The binder covers a largely helical surface of a DUF5069 domain-containing protein from Nitrospirota, where acidic side chains lie among tyrosines and aliphatic residues, beside a loop with exposed backbone. This binder is a nanobody, and all three of its binding loops, CDR1 to CDR3, reach the target.

Target sequence: MQLDDLCSKGDEAVTSALRSPRERLGGYLLLPRLIDKVRLHAQGTLPPEYVGNLLKPTGSTLDSRFLAFTGLDAEKLREAILTAKNDDAVLAWVERHAISHNPSEKEAWAEEIATYRPTPEMAEYRKKIYPELAGKVDLASISVLDMIDLDEGRIPTR

Starting nanobody: EVQLVESGGGVVQPGGSLRLSCAASGFDIEAYPMYWYRQAAGIERELIAAILRRGRLYYVDSVKGRFTISRDNSENTMYLQMNSLRAEDTGLYYCARDQVPGLDQLYPTIELSWGQGTLVTVSS

A model of the two together, with the target as the first chain:
Amino acid sequence: MQLDDLCSKGDEAVTSALRSPRERLGGYLLLPRLIDKVRLHAQGTLPPEYVGNLLKPTGSTLDSRFLAFTGLDAEKLREAILTAKNDDAVLAWVERHAISHNPSEKEAWAEEIATYRPTPEMAEYRKKIYPELAGKVDLASISVLDMIDLDEGRIPTR
Amino acid sequence: EVQLVESGGGVVQPGGSLRLSCAASGFDIEAYPMYWYRQAAGIERELIAAILRRGRLYYVDSVKGRFTISRDNSENTMYLQMNSLRAEDTGLYYCARDQVPGLDQLYPTIELSWGQGTLVTVSS
Repeated sequence: MQLDDLCSKGDEAVTSALRSPRERLGGYLLLPRLIDKVRLHAQGTLPPEYVGNLLKPTGSTLDSRFLAFTGLDAEKLREAILTAKNDDAVLAWVERHAISHNPSEKEAWAEEIATYRPTPEMAEYRKKIYPELAGKVDLASISVLDMIDLDEGRIPTR
Repeated sequence: EVQLVESGGGVVQPGGSLRLSCAASGFDIEAYPMYWYRQAAGIERELIAAILRRGRLYYVDSVKGRFTISRDNSENTMYLQMNSLRAEDTGLYYCARDQVPGLDQLYPTIELSWGQGTLVTVSS
């Protein structure tokens, strides 16, 4: 079965090749998705809508939160991902170069990101970018990670 | 520099058609949600159509079936085909770009980038 048999144009590259932001590697939330984004970008197959925030060290992006938590340099992390043989090699590099965190600290950070409560401003923004979901999803309370999974088809709309 | 330039407005009789264009520069139109708004005299701008993430389309009920939003990524231009025009469609039509290219942002700016608008008048 080929991937293009399952998806419409553009959606296949995102939904089948990009892991959920809820996945973890070595206790690091977001890391599997970040690896996928970097690899797809290097291949020229990361959709343009994902490129602007990729490894952006400033702003309120998920990648910036990962970089802040780990203390890693964005360019060096990109190079490490692209030269690694597999995900485990990326994790080994991250553990050598990141600020040291024990499992409880990784869990607390992951929970903070996963359960972030939107401000009223964020809730109004979600209504603007998903007008088709009015009345179907409580955009004022859905988490960022669930919104990404919903948008990318890993969880259904109701 | 982000710029949006609308064109194609004019005077048309009820039942007529117009095609609006929004030429974009300074960014890749495919990377951002894009919108058409209209503003009737004395009323706040209202969203009427959008090209959302991954090309999903949205229309407000009052234009559904009559208006078609589309884009040509190679020309970096968005269009609004308006058919079966009615007097209540009269107004200033704006294209807009979202400030946020994707979902991986926790605190997005809520500002849009706007064009100057193009006037559509539907009158007999």

All structures and effects on binding here are computed, and none has been tested by experiment. Residues are numbered sequentially along each chain, without an antibody numbering scheme. Each mutant is made from, and compared with, the parent, meaning the best design so far.

## Positions 30, 107 and 110

Binder Glu30 rests on target Pro48, Tyr107 on target Ser60 and Tyr116, and Ile110 on target Glu121. What does p.Glu30Arg/p.Tyr107Asp/p.Ile110Leu do?

Prediction: This mutant is expected to be a much stronger binder, and it becomes the parent. Arg30 stays on Pro48, Asp107 keeps only Ser60, and Leu110 lies against target Glu124 and Tyr125. Binder Tyr35 gains contact with target Lys128, while binder Asp104 loses its salt bridges to target Arg33 and Lys37. This comparison alone cannot apportion the credit.

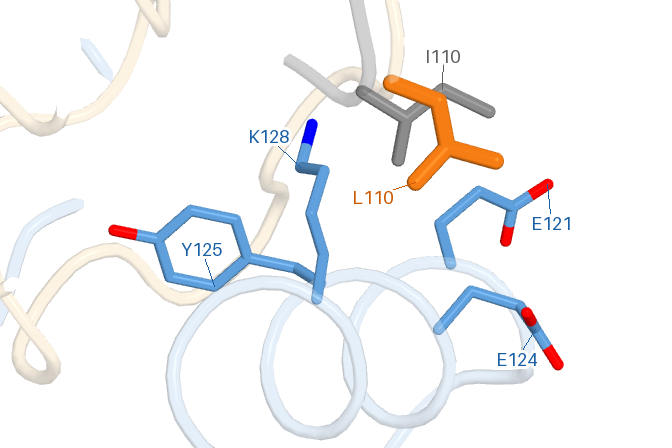
The p.Ile110Leu site, with the old side chain gray, the new one orange, and target Glu121, Glu124, Tyr125 and Lys128 blue. In every panel, a dashed line is a polar contact in that particular model; the text follows the consensus of the predictions, so the two can differ.

## Positions 53, 106 and 112

Binder Arg53 pairs with target Asp151, Leu106 nestles among target Leu62, Tyr116 and Val144, and Leu112 grazes target Lys128. How does p.Arg53Lys/p.Leu106Ser/p.Leu112Tyr fare?

Prediction: A much weaker binder is expected. The mutant cannot be placed reliably on the target, so its contacts are unknown. Lost leucine packing is one plausible cause.

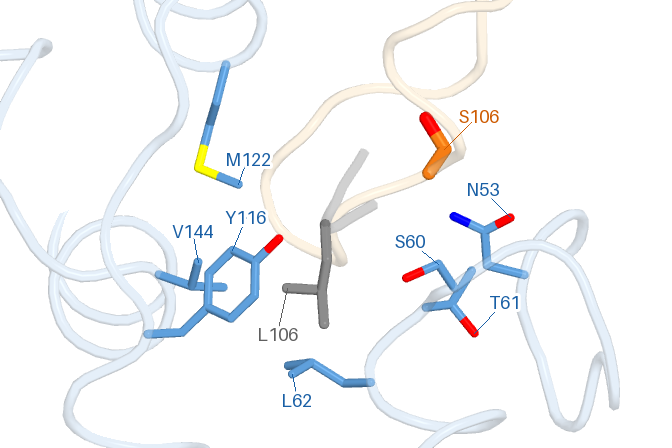
The p.Leu106Ser mutation, overlaid on the parent's pose, with target Leu62, Tyr116 and Val144.

## Position 102

Binder Gly102 only brushes target Asn53 and Tyr125. What happens when p.Gly102Asn adds a side chain?

Prediction: The mutant is expected to be a weaker binder. Asn102 finds no lasting partner, and binder Arg56 loses contact with target Ile129 and Tyr130. Glycine may allow a loop shape that asparagine disturbs.

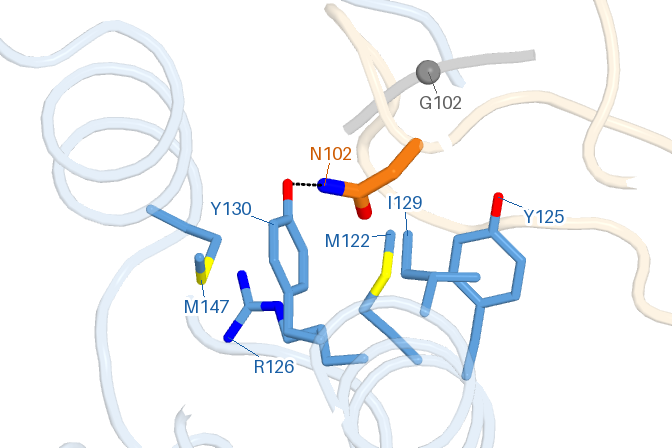
The p.Gly102Asn site with target Tyr125, Ile129 and Tyr130.

## Positions 52, 101 and 108

Binder Leu52 lies against target Ile129 and Pro131, Pro101 against target Asn53, and Pro108 against target Glu121, Met122 and Tyr125. What follows from p.Leu52Trp/p.Pro101Lys/p.Pro108Leu?

Prediction: The expectation is a much weaker binder, with no trustworthy model of the complex. Removing the prolines may loosen CDR3, and tryptophan may crowd its neighbors, but these effects cannot be separated.

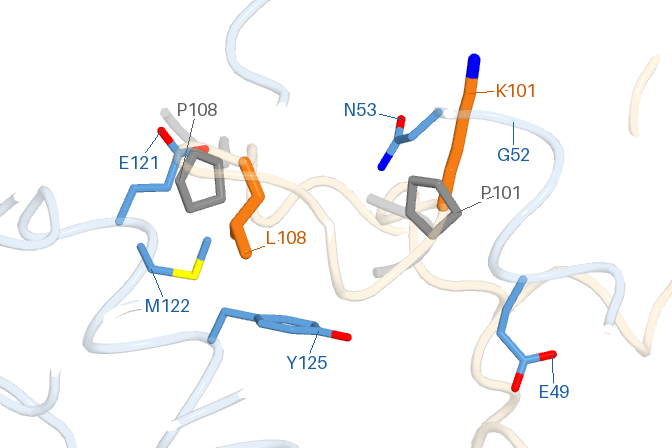
The p.Pro101Lys/p.Pro108Leu sites with target Asn53, Met122 and Tyr125.

## Position 106

Binder Leu106 makes a backbone hydrogen bond to target Ser60 and sits among target Thr61, Leu62, Arg65, Tyr116 and Val144. What does p.Leu106Ser do alone?

Prediction: It is expected to give a weaker binder. Serine keeps that backbone bond and adds hydrogen bonds to Ser60, Arg65 and Tyr116, but no longer reaches Leu62 or Val144. Polar bonds, which compete with water, apparently cannot repay the lost hydrophobic packing.

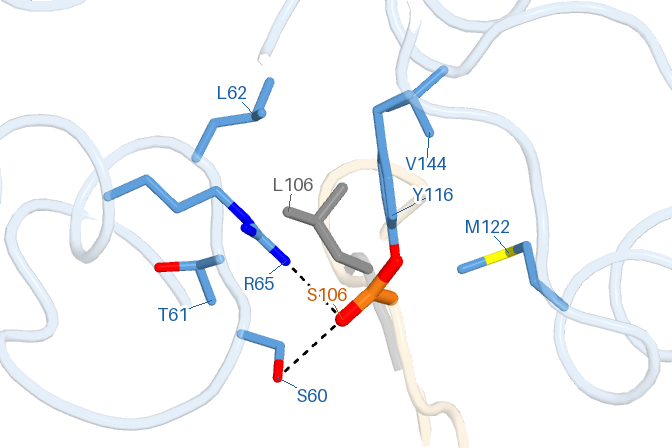
The p.Leu106Ser site with target Ser60, Leu62, Arg65, Tyr116 and Val144.

## Position 54

Binder Arg54 forms a salt bridge with target Asp151 and hydrogen bonds to its backbone, as well as to target Glu49 and Tyr50. Where does p.Arg54Ser lead?

Prediction: Here a much weaker binder is expected. Ser54 only skims target Ala13 and Asp151, and the nanobody shifts, taking its Arg30 and Ala31 off target Pro48. Serine is probably too short to anchor CDR2.

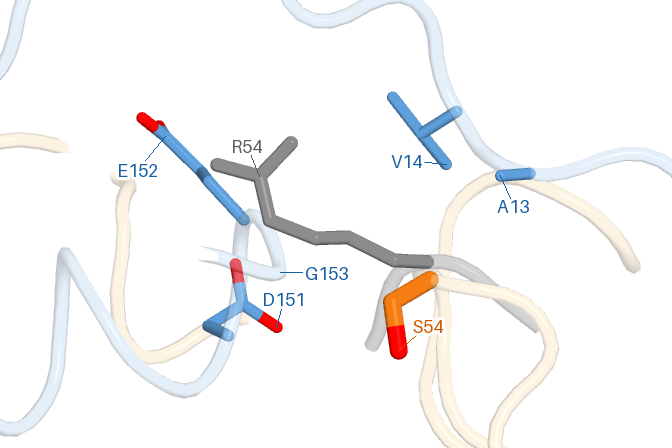
The p.Arg54Ser site with target Ala13 and Asp151, the parent overlaid on the new pose.

## Positions 30, 106 and 110

Binder Arg30 touches target Pro48, Leu106 fills the pocket by target Leu62 and Val144, and Leu110 meets target Glu124 and Tyr125. What about p.Arg30Glu/p.Leu106Asp/p.Leu110Val?

Prediction: This combination is expected to be a much weaker binder, and no dependable placement emerges. Burying a charge in the leucine's pocket is probably costly, though the other mutations may contribute.

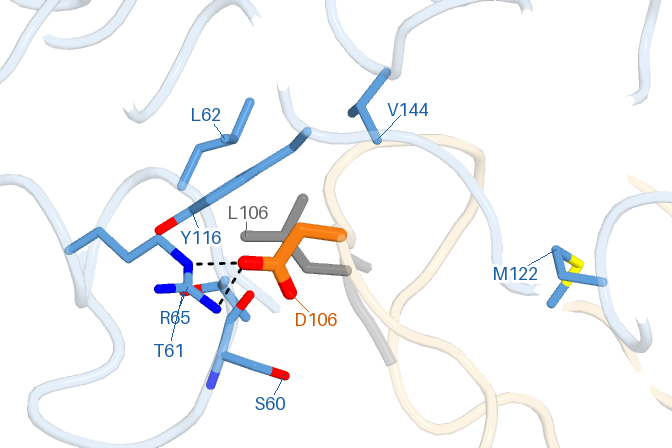
The p.Leu106Asp site with target Leu62, Arg65 and Val144.

## Positions 56, 58 and 103

Binder Arg56 pairs with target Glu132, Tyr58 leans on target Pro131, and Leu103 contacts target Ile129, Met147 and Asp151. How does p.Arg56Ile/p.Tyr58Phe/p.Leu103Lys compare?

Prediction: It is expected to be a much weaker binder, whose position on the target is uncertain. Removing a salt bridge could be responsible, as could bringing a lysine to partly hydrophobic surroundings.

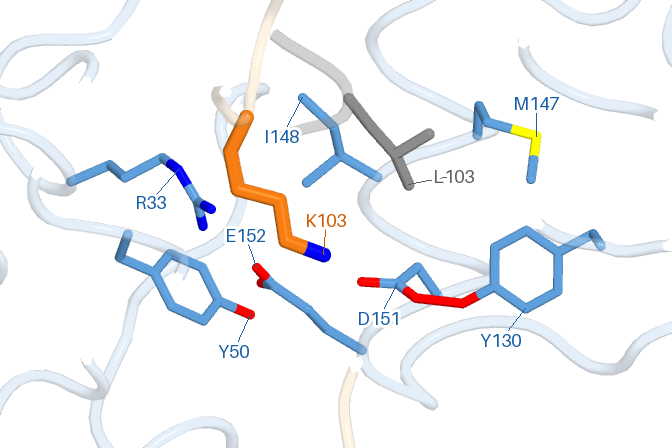
The p.Leu103Lys mutation, overlaid on the parent's pose, with target Met147, Ile148 and Asp151.

## Position 35, methionine

Binder Tyr35 lies against target Lys128. What happens when p.Tyr35Met trades the ring for a flexible chain?

Prediction: A much weaker binder is the expected result. Met35 has no steady contact, and binder Pro33 and Leu52 lose target Ile129 and Pro131, respectively. The ring may support the neighboring interface as well as touching the lysine.

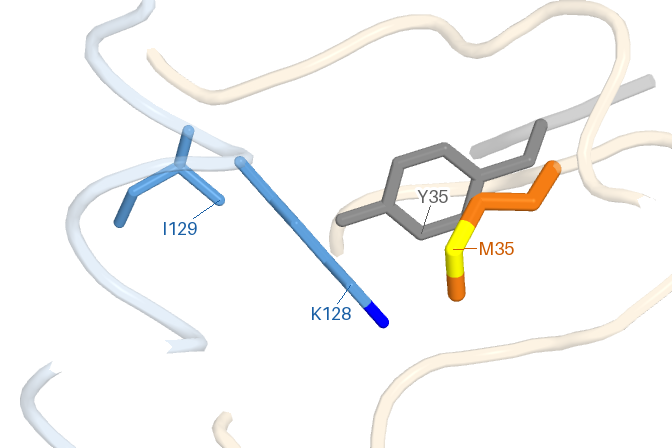
The p.Tyr35Met site with target Lys128 and Ile129.

## Position 35, asparagine

What if p.Tyr35Asn replaces the same ring on target Lys128 with a small polar group?

Prediction: This too is expected to be a much weaker binder. Asn35 holds no partner, the nanobody shifts, and its Leu103 leaves target Ile129 and Met147. Neither a hydrophobic chain nor an amide substitutes, suggesting that tyrosine's size and shape matter.

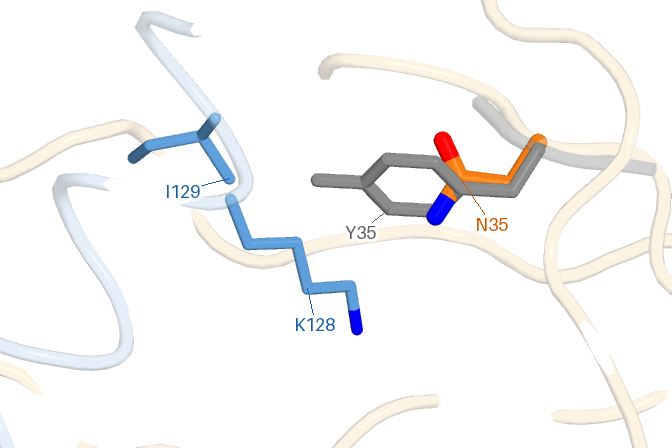
The p.Tyr35Asn site with target Lys128 and Ile129.

## Position 107, asparagine

Binder Asp107 touches target Ser60. What does p.Asp107Asn do by removing the charge while keeping the shape?

Prediction: The neutral version is expected to be a weaker binder, despite new hydrogen bonds to target Ser60 and Tyr116. Binder Leu103 also loses target Ile129. The negative charge may matter, but the local contacts do not show why.

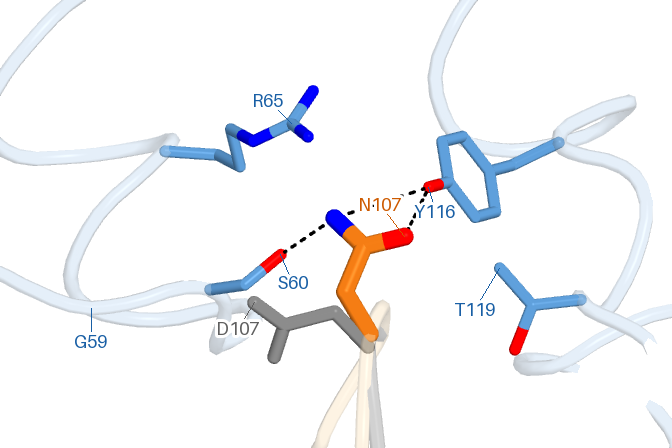
The p.Asp107Asn site with target Ser60, Arg65 and Tyr116.

## Position 100

Binder Val100 rests on target Tyr125 and hydrogen bonds to it through its own backbone. How does p.Val100Asn fare?

Prediction: A stronger binder is expected, and this mutant becomes the parent. Asn100 stays against Tyr125 without that bond. Binder Arg54 gains contact with target Asp11, while binder Asp98 loses a salt bridge to target Lys128. These changes do not clearly explain the gain.

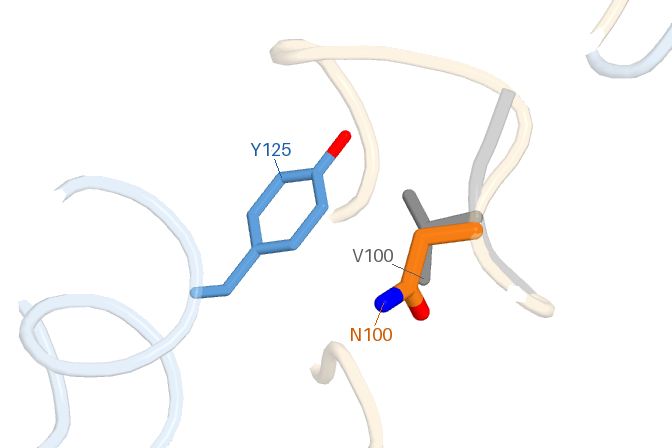
The p.Val100Asn site with target Tyr125.

## Positions 30, 56 and 58

Binder Arg30 and Tyr58 touch target Pro48 and Pro131, respectively, and Arg56 pairs with target Glu132. What comes of p.Arg30Lys/p.Arg56Tyr/p.Tyr58Phe?

Prediction: The mutant is expected to be a much weaker binder and has no reliable bound arrangement. Losing the charge at 56 is a plausible cause, but both mutants that remove it also carry p.Tyr58Phe and another mutation.

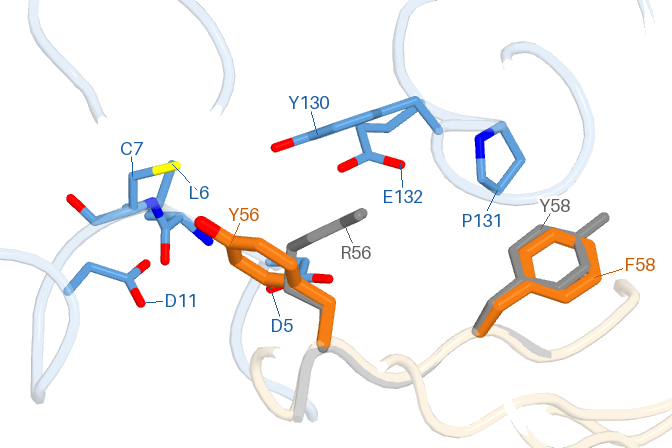
The p.Arg56Tyr/p.Tyr58Phe mutations, overlaid on the parent's pose, with target Tyr130, Pro131 and Glu132.

## Position 54, tryptophan

Binder Arg54 now forms salt bridges with target Asp11 and Asp151, alongside its hydrogen bonds. What does the large ring of p.Arg54Trp bring?

Prediction: With tryptophan, a much weaker binder is expected. It spreads over target Gly10, Val14, Pro47, Glu49 and Tyr50 and hydrogen bonds to Asp151. However, the salt bridges and the bonds to Glu49, Tyr50 and the Asp151 backbone disappear. The ring may be too bulky to fit as arginine does.

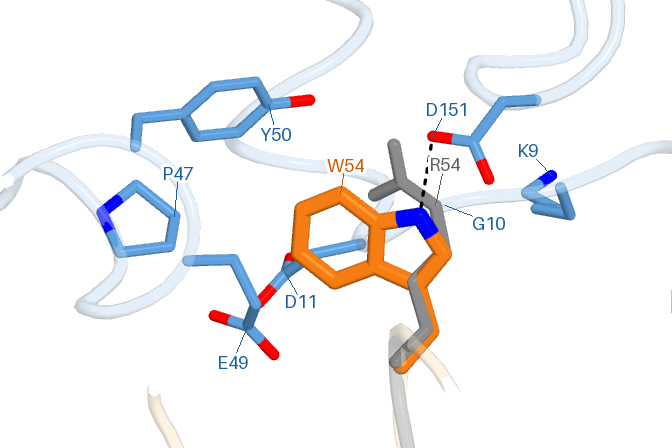
The p.Arg54Trp site with target Gly10, Pro47, Glu49, Tyr50 and Asp151.

## Positions 28, 30 and 31

Binder Arg30 and Ala31 sit on target Pro48, which Asp28 just grazes. What if p.Asp28Phe/p.Arg30Phe/p.Ala31Ile makes CDR1 more hydrophobic?

Prediction: The result is expected to be a much weaker binder. Ile31 keeps Pro48, but Phe30 moves to target Cys7, Phe28 finds no stable contact, and the nanobody shifts. The added bulk may prevent the parent's fit.

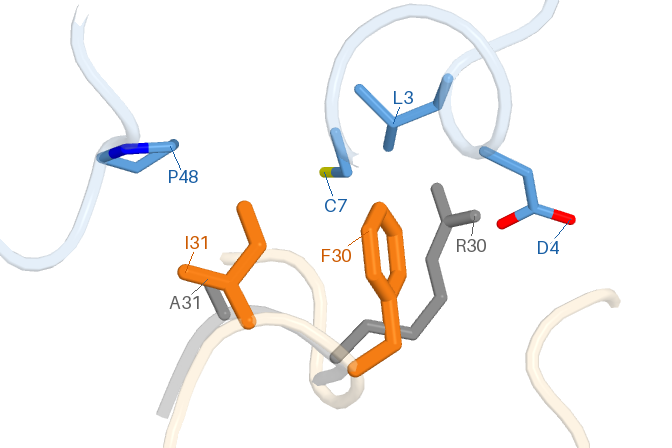
The p.Arg30Phe/p.Ala31Ile sites with target Cys7 and Pro48, the parent overlaid on the new pose.

## Positions 31, 54 and 106

Binder Ala31 touches target Pro48, Arg54 engages target Asp11 and Asp151, and Leu106 occupies its pocket beside target Ser60. How does p.Ala31Ile/p.Arg54Asn/p.Leu106Val compare?

Prediction: A much weaker binder is expected. Ile31 stays on Pro48 and Val106 keeps most pocket contacts, while Asn54 retains only its backbone bond to target Glu49. Losing Asp151 is a likely contributor, although no mutation is isolated here.

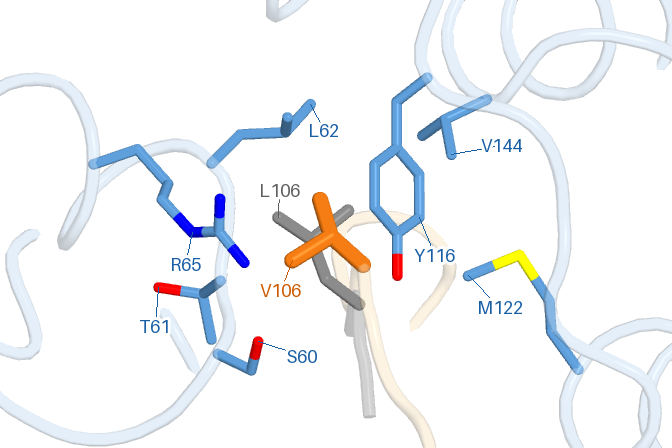
The p.Leu106Val site with target Ser60, Leu62, Tyr116 and Val144.

## Position 107, tyrosine

Binder Asp107 contacts only target Ser60. What happens when p.Asp107Tyr restores the starting residue?

Prediction: This mutant is expected to be a much weaker binder. Tyr107 reaches target Tyr116 again, but binder Arg54 loses its bond to target Tyr50 and binder Pro101 leaves target Asn53. Aspartate may help seat the whole interface, and probably contributes to the first mutant's gain.

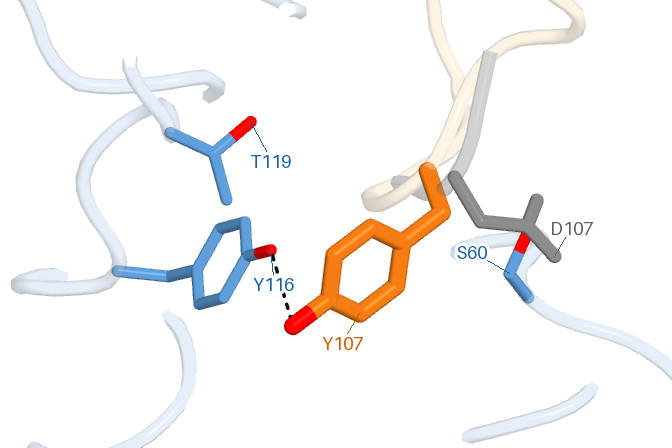
The p.Asp107Tyr site with target Ser60, Tyr116 and Thr119.

## Position 54, histidine

Binder Arg54 ties together target Asp11, Glu49, Tyr50 and Asp151. What does the compact ring of p.Arg54His bring?

Prediction: This mutant is expected to be a stronger binder and is carried forward. His54 lies against target Glu12, Tyr50 and Asp151, keeps its backbone bond to Glu49, and hydrogen bonds to both the side chain and backbone of Asp151. Serine, asparagine and tryptophan all lack the bond to that backbone, so a precise polar fit seems more important than a salt bridge.

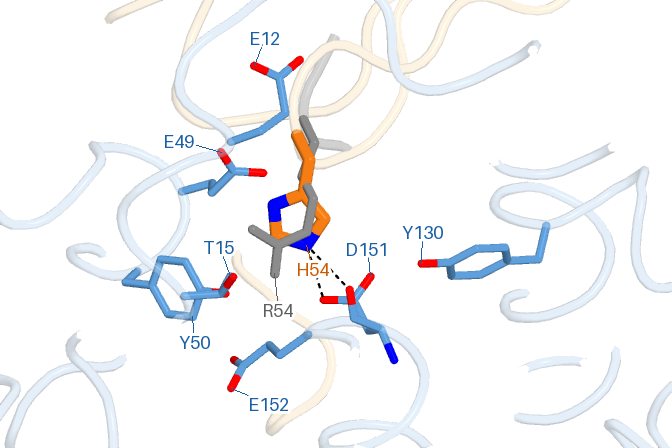
The p.Arg54His site with target Glu12, Glu49, Tyr50 and Asp151.

## What the target wants

The best design overall carries p.Glu30Arg/p.Arg54His/p.Val100Asn/p.Tyr107Asp/p.Ile110Leu and is expected to be a much stronger binder than the start, with a confidently modeled interface.

Its sequence: EVQLVESGGGVVQPGGSLRLSCAASGFDIRAYPMYWYRQAAGIERELIAAILRHGRLYYVDSVKGRFTISRDNSENTMYLQMNSLRAEDTGLYYCARDQNPGLDQLDPTLELSWGQGTLVTVSS

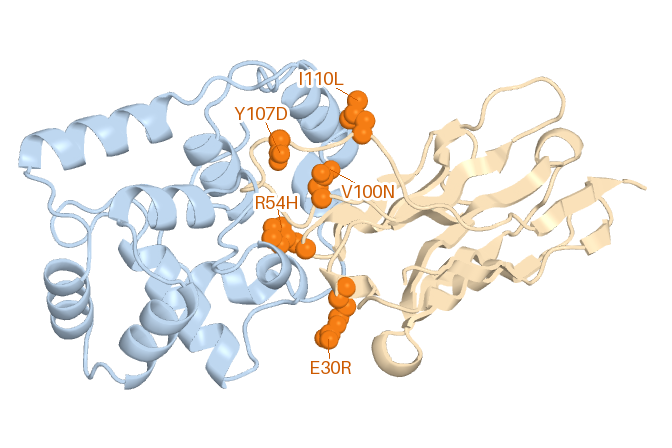
The whole complex, with the target pale blue, the binder pale orange, and side chains that differ from the start as orange spheres.

In the binder's CDR3, the predictions favor leucine at 106, bonded through its backbone to target Ser60 and filling the adjacent pocket. They also favor glycine at 102, asparagine at 100 and aspartate at 107, though contacts explain these less well. In CDR1 they favor tyrosine at 35 against target Lys128, and in CDR2 a side chain at 54 that bonds to the backbone of target Asp151, with histidine ahead of arginine.

Binder Leu52, Leu103, Pro108 and Leu110 supply hydrophobic packing, and binder Arg53 and Arg56 meet the target's acidic residues, but these are varied only in combination. The predictions disfavor a polar residue at 106, a very small or very large one at 54, loss of the ring at 35, and a cluster of bulky hydrophobic residues near target Pro48. They also caution against chasing extra polar bonds: the salt bridges of binder Asp104 return in several mutants that are expected to be weaker binders.